The chemical problem at this site on leptin from Polypteridae (the sequence may be just one domain of the protein) was its mixed character. Greasy side chains sat among polar groups and loop backbone, and covering such a surface with a nanobody strips water from both kinds. Burial suits the greasy ones, whereas polar ones need new hydrogen-bond partners. Every structure and outcome here came from computation, and none from a binding experiment.

The target sequence: MKYSVNPLCFCSWVLLSVCHSIPVLDDKVKNDAKLLVQTTIIRIQKHTSELKVSPNIIISGLDVIPASPPLDGLRSVDETLDIFHLILSKLPMNNVDQILADLFNIQVIIKALARSINCELPEPRNTSNLQNFLQNNSMFHITIGNVALDRLQKYLHKLFINFHELGKC

The starting nanobody: EVQLVESGGGLVQPGGSLRLSCAASDYISSFTSTGWYRQAPGKGREFVAAIHRDGRTSYADSVKGRFTISRDNSKNTVYLQMNSLRAEDTAVYYCAALRQGYGPRMYWGQGTQVTVSS

Predicted structure:
Amino acid sequence: MKYSVNPLCFCSWVLLSVCHSIPVLDDKVKNDAKLLVQTTIIRIQKHTSELKVSPNIIISGLDVIPASPPLDGLRSVDETLDIFHLILSKLPMNNVDQILADLFNIQVIIKALARSINCELPEPRNTSNLQNFLQNNSMFHITIGNVALDRLQKYLHKLFINFHELGKC
Amino acid sequence: EVQLVESGGGLVQPGGSLRLSCAASDYISSFTSTGWYRQAPGKGREFVAAIHRDGRTSYADSVKGRFTISRDNSKNTVYLQMNSLRAEDTAVYYCAALRQGYGPRMYWGQGTQVTVSS
């Protein structure tokens, strides 16, 4: 494997140029992250099929839930996952704890990738509009949750396909 | 077919309390959520509070700490206890119930007037 499974390579750079620090990110770590993303997609799909609720949605303001968020760098991925984590954590939904844990674990990997390239991830953006929407529409939590999970699943699929190309901030 | 009937509105002084009731013609447990909205003159209808089937509650920021929603499934009734009332709480209060089935369906009561004035 070209990618070292050994996270540490202790060499003086005077002696061995080939034995320098670990590449920006181990390909094994990237492959493990892709597996986690895929597992999360499957868990979301199972969650939505078990609900067997397909609401027709007449709720204004659903655009505060990202429909086609950007996937143009580590910063945009971290920010998008943070938004979905907030949505699912604020809705009074059942049985989403493992999905929330999956999102957190994916973000841990994204943050590690960002640190490896000195990418500063900004403070979370102002989410007051999103939180007001969720509070004001809490009676529709099943409908909003299903929309959020559908959009998250689509984003995670896009992330899975494009994960190994994530190299920039 | 579902009927929601509010009661308990009235005139009250600032700092006072009222308890609103909403009696449902169907089991309260058949709704995904039950709650209260209000509409002041010249304004749109705004969310106040909800209680969900699993017992979790949600409140608008403007009423947190002052209003408490509860329910009694044996009486098919949802309550809104309103404490520390202010002039800006003056509105018609509507009971609302949501049933999810093949699509969300919202049921509304006729409303009960709450007036907070000295």

Both chains are numbered sequentially, with no antibody scheme. In the starting model, the binder's S33, Y37, A96, L98 and M106 surrounded leptin's M139, while T32 and Q100 lay against leptin's I142. CDR2 met the target around P92, and CDR2 and the framework together reached its Q135. This nanobody was the first working design, and each new design was built from and compared with the working design of the moment.

## Design 1: Y102→G

Making the replacement Y102→G in CDR3 weakened the modelled interaction. The tyrosine had only grazed leptin's S54, yet without it no reliable pose emerged. So faint a contact hardly explained the loss, though glycine's flexibility may have unsettled this version of the loop. Y102 stayed for now.

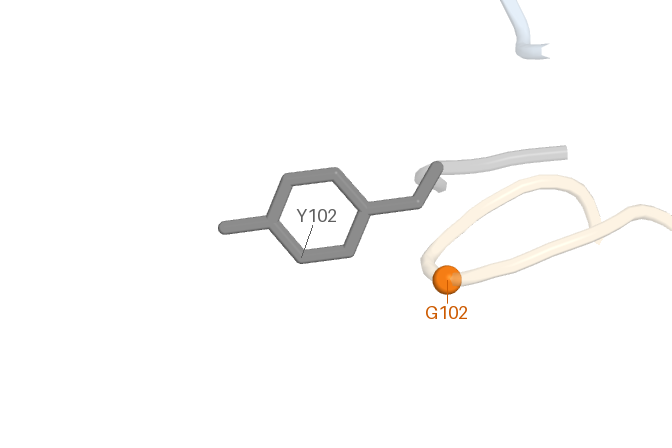
Y102→G, with no target residue near enough to draw; close-ups show old side chains in gray, new ones in orange and target residues in blue. Here and below, any dashes link polar atoms that lie close in one sampled model; some don't hold up in repeat predictions, and the text doesn't count them.

## Design 2: Q100→F and Y102→G

With Q100→F and Y102→G together in CDR3, the modelled interaction became much weaker. Q100 had rested on leptin's I142 and hydrogen-bonded to its T143, and the variant could not be placed with confidence. Phenylalanine cannot make that bond, which may be why the pair fared worse than the glycine alone in this background. Neither was kept.

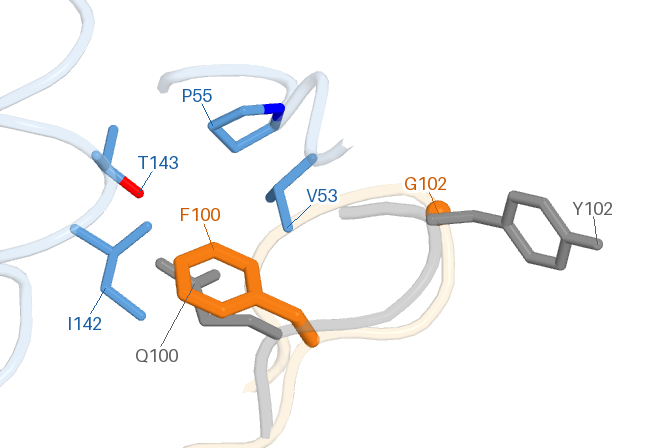
Q100→F and Y102→G laid onto the earlier pose, with leptin's V53, P55, I142 and T143.

## Design 3: H52→Q and S58→T

The CDR2 replacements H52→Q and S58→T left the modelled interaction far weaker. H52 had fitted against leptin's P92, S138 and H141, while the binder's S58 just brushed S138. No dependable pose remained. Swapping a flat ring for a flexible amide could have spoiled the packing, or threonine's extra methyl could have crowded it, but the two effects could not be separated. Both were dropped.

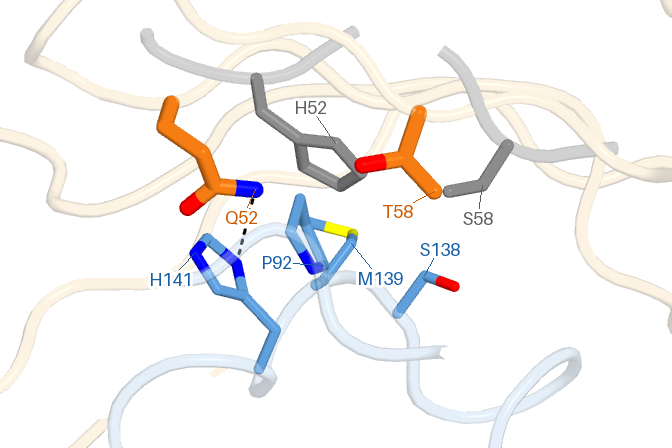
H52→Q and S58→T near leptin's P92, S138, M139 and H141.

## Design 4: P104→E

The modelled interaction grew stronger with P104→E in CDR3. Proline had made only glancing contact with leptin's N56 and T143, whereas glutamate lay against its I57. No salt bridge appeared, so the longer reach or the release of proline's backbone constraint seemed a likelier cause than charge pairing. This became the working design.

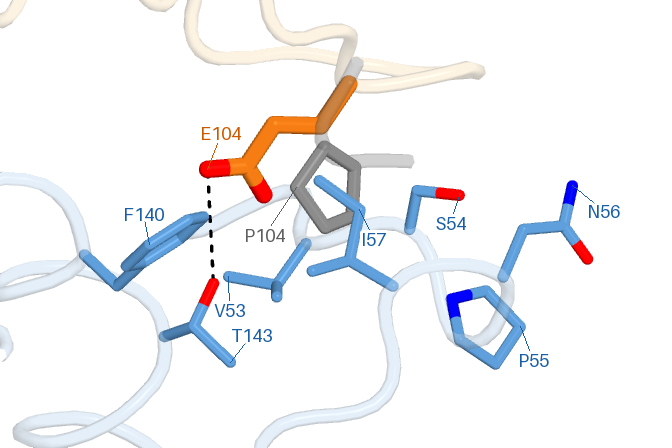
P104→E among leptin's V53 to I57, F140 and T143.

## Design 5: D54→N and Y102→G

Combining D54→N in CDR2 with Y102→G in CDR3 strengthened the modelled interaction. The binder's D54 had scarcely reached leptin's P92 and N94, but asparagine hydrogen-bonded to the P92 backbone and packed against N94. An amide can donate to a backbone carbonyl, which a charged carboxylate cannot do.

G102 held no lasting contact, where tyrosine had skimmed leptin's K52 and S54. The binder's F47 also lost leptin's N136, and E104 lost I57. The new hydrogen bond was a plausible source of the gain, but N54 was never tested alone, and the glycine now sat in a loop containing E104. Both replacements went forward.

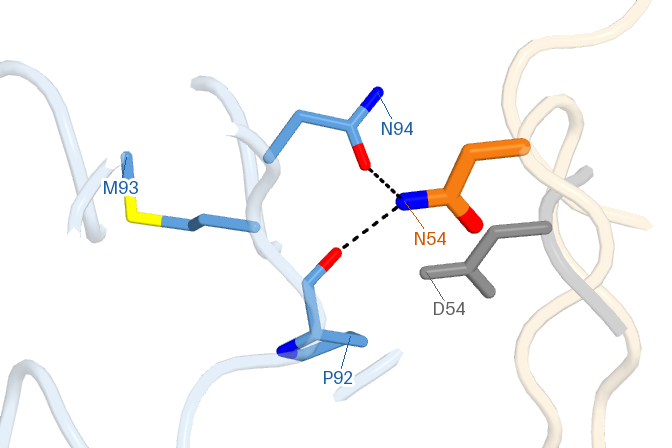
D54→N beside leptin's P92, M93 and N94.

## Design 6: H52→M

H52→M in CDR2 left the modelled interaction essentially unchanged. In the working design, histidine packed only on leptin's P92, while methionine reached S138 and H141 as well. The binder's F47 gained contact with leptin's Q135 and N136, and S58 formed a hydrogen bond to S138. These additions brought no net benefit, although they suggested that the position needed packing more than histidine's particular chemistry. H52 was retained.

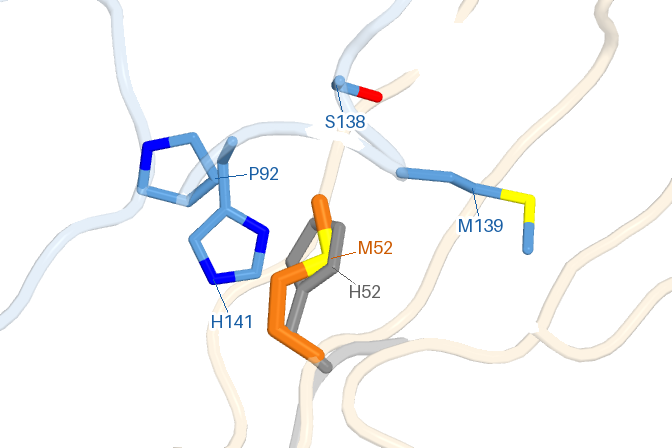
H52→M with leptin's P92, S138, M139 and H141.

## Design 7: R56→E

Reversing a CDR2 charge with R56→E made the modelled interaction much weaker. Arginine had lain along leptin's P92 and hydrogen-bonded to the backbone of M93, and the glutamate variant had no trustworthy pose. Backbone carbonyls welcome a long, positive hydrogen-bond donor, so a shorter, negative acceptor was probably a poor match for this loop. R56 stayed.

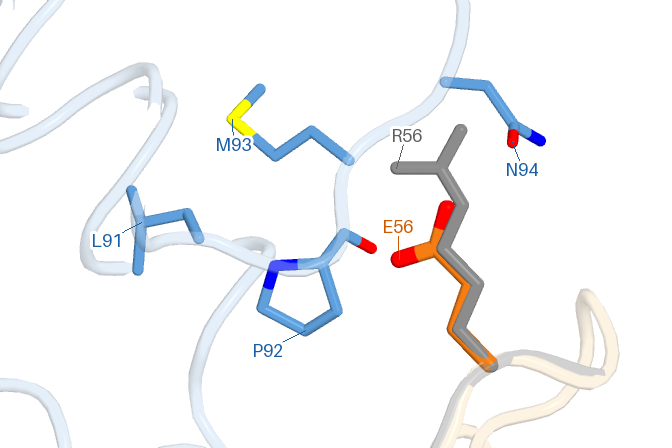
R56→E laid onto the earlier pose, by leptin's L91, P92, M93 and N94.

## Design 8: S58→D

A weaker modelled interaction followed S58→D in CDR2. Serine had lightly touched leptin's P92 and S138, and aspartate pressed more closely on S138. The binder's F47 regained leptin's N136 and the Y59 backbone bonded to Q135, but R56 lost its bond to the M93 backbone and E104 came away from F140. A carboxylate may have been costly to bury here, or may have disturbed the nearby arginine. The serine was kept.

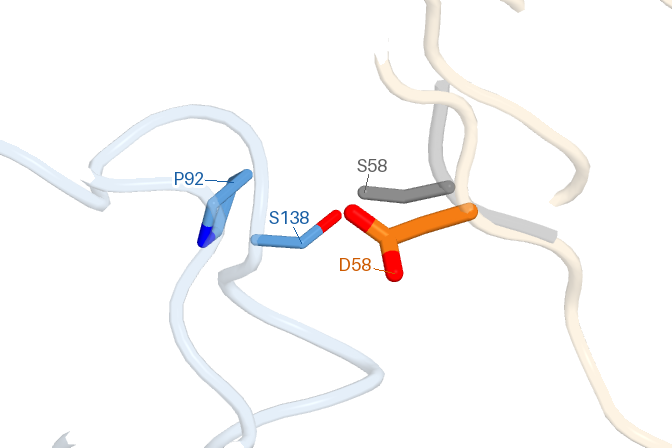
S58→D next to leptin's P92 and S138.

## Design 9: G35→S and Y59→A

When G35→S in CDR1 was paired with Y59→A in CDR2, the modelled interaction weakened sharply. G35 had been at the edge of contact with leptin's M139, and Y59 had no consistent target contact in the working design, so lost contacts said little about why the pose became uncertain. Serine might have crowded the methionine, or removing the tyrosine ring might have loosened the binder's own structure. The pair was discarded.

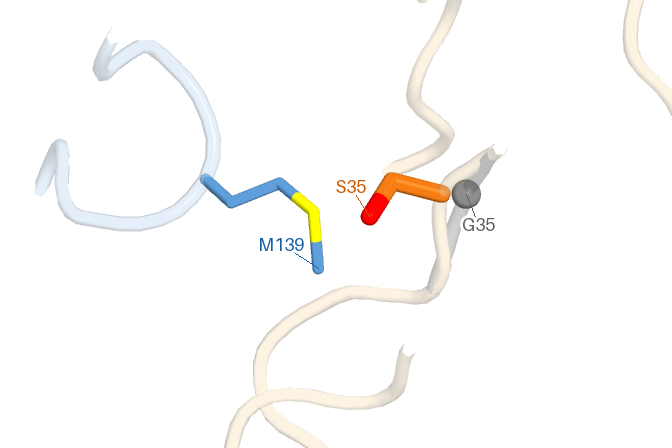
G35→S laid onto the earlier pose, near leptin's M139.

## Design 10: A96→W and G101→K

Two CDR3 replacements, A96→W and G101→K, gave a weaker modelled interaction. Alanine had sat just within reach of leptin's M139, whereas tryptophan packed on F140, with the binder in a different pose. Position 101 made no stable contact as either residue. The large ring may not have fitted beside M139, although an effect of lysine on the loop could not be excluded. The working design stood.

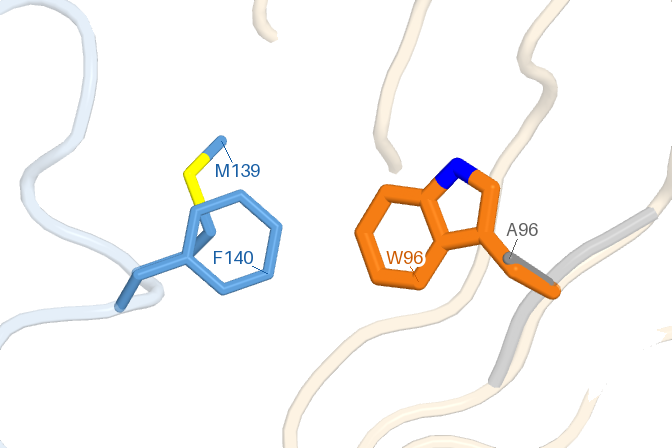
A96→W with leptin's M139 and F140, the old binder laid onto the new pose.

## Design 11: L98→V

L98→V in CDR3 produced a stronger modelled interaction. Valine packed on leptin's M139 and F140 just as leucine had. Elsewhere, the binder's F47 picked up leptin's Q135 and N136, while M106 slipped off M139. The shorter side chain may have let the surfaces settle together better while keeping the patch hydrophobic. V98 joined the working design.

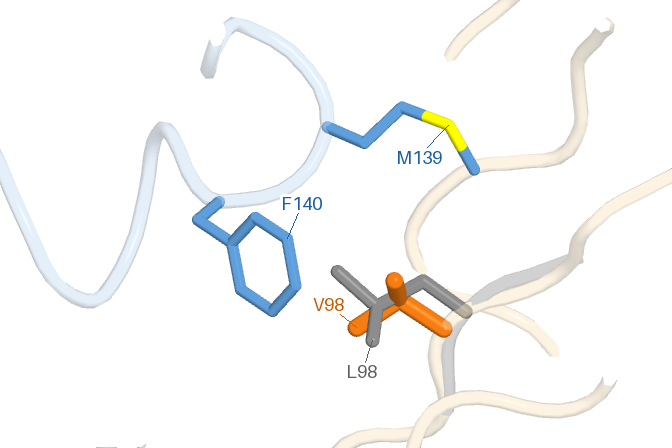
L98→V against leptin's M139 and F140.

## Design 12: Q100→F and G103→V

The modelled interaction became stronger with Q100→F and G103→V in CDR3. Glutamine had packed on leptin's I142, and phenylalanine covered both I142 and V53. G103 had only skirted leptin's S54 and N56, while valine met I57. Both new side chains thus found hydrophobic partners, though neither could be credited alone.

The binder's R56 moved its hydrogen bonding from the backbone of leptin's M93 to that of S89 and L91, and K64 gained a bond to Q135. The binder's S33 lost its bond to the M139 backbone, and its N54 stopped packing on N94. Unlike in design 2, the glutamine being replaced no longer bonded to T143, so its removal may have cost less. Both replacements were carried forward.

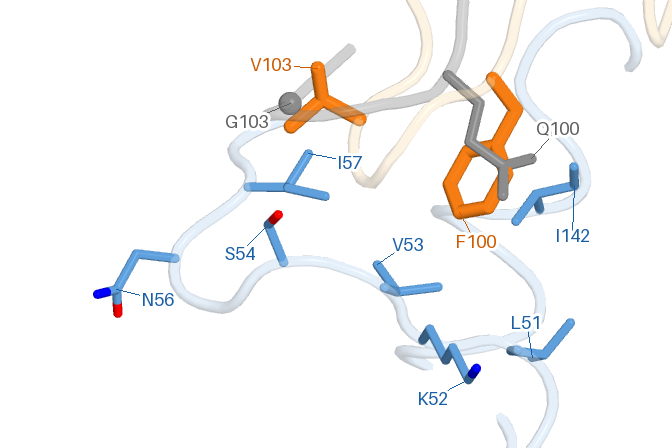
Q100→F and G103→V with leptin's L51 to S54, N56, I57 and I142.

## Design 13: G102→F

Putting a ring back into CDR3 with G102→F weakened the modelled interaction. By now the glycine backbone hydrogen-bonded to leptin's S54, including a direct backbone-to-backbone bond. Phenylalanine lost that direct bond, though it kept the other link to S54 and packed on P55.

The binder's R56 also let go of leptin's S89 and L91, and F47 left M139. Gains from the binder's S33 to the M139 backbone, Y37 to the N136 backbone and N54 to N94 did not compensate. Glycine's conformational freedom probably suited the loop as it now stood, even though it had not helped the starting loop. G102 remained.

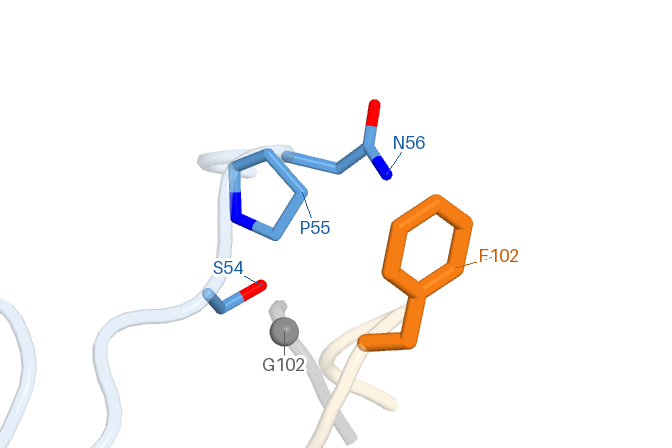
G102→F with leptin's S54, P55 and N56, the old binder laid onto the new pose.

## Design 14: S33→H

After S33→H in CDR1, the modelled interaction was far weaker. Serine had packed directly on leptin's M139, and histidine yielded no convincing pose. An imidazole ring was probably too bulky for that space, so serine was kept.

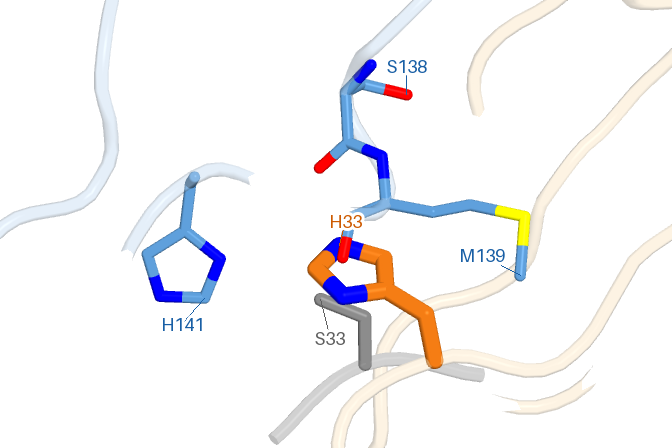
S33→H laid onto the earlier pose, beside leptin's S138, M139 and H141.

## Design 15: T34→N

T34→N in CDR1 made no appreciable difference to the modelled interaction. Threonine and asparagine were both marginal neighbours of leptin's M139, consistent with a minor role in binding. The binder's F47 lost its M139 contact without evident cost. The replacement was not adopted.

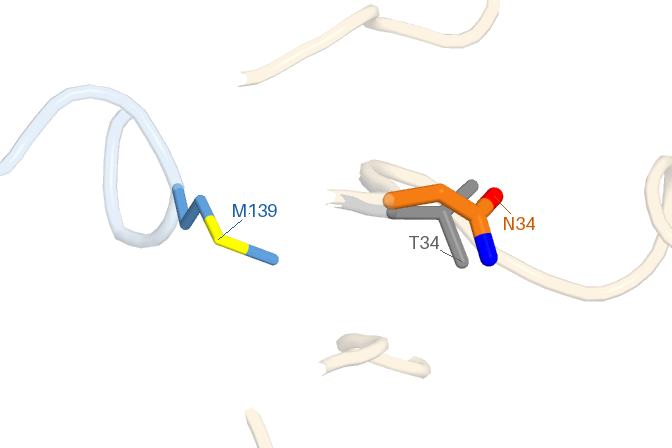
T34→N near leptin's M139.

## What the predictions favored

Design 12 was the best overall, with a confidently predicted interface and a modelled interaction far stronger than at the start. It carried D54→N, L98→V, Q100→F, Y102→G, G103→V and P104→E.

The final sequence: EVQLVESGGGLVQPGGSLRLSCAASDYISSFTSTGWYRQAPGKGREFVAAIHRNGRTSYADSVKGRFTISRDNSKNTVYLQMNSLRAEDTAVYYCAAVRFGGVERMYWGQGTQVTVSS

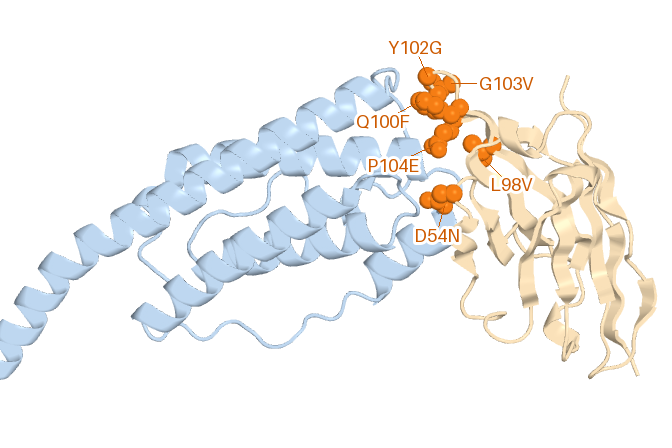
The whole final complex, with leptin in pale blue, the binder in pale orange and side chains that differ from the start as orange spheres.

The predictions favored a close-fitting pocket for leptin's M139, lined by the binder's small S33, A50 and A96, compact hydrophobic V98, and Y37, F47 and M106. Beside it, they favored hydrophobic CDR3 side chains, with F100 on leptin's V53 and I142, V103 on I57 and M106 on F140. In that finished loop, glycine suited position 102, pairing with the backbone of leptin's S54, and E104 hydrogen-bonded to T143 and the I142 backbone.

Along leptin's S89 to N94, the models favored hydrogen-bond donors at binder positions 54 and 56, with histidine or methionine at 52 packing on P92. The binder's S58 bonded to leptin's S138, while the Y59 backbone, D61 and K64 held Q135. The changes to avoid, on these predictions, were acidic side chains at binder positions 56 and 58, a ring at 102 once its backbone had paired with leptin, and added bulk around M139, most clearly at binder position 33.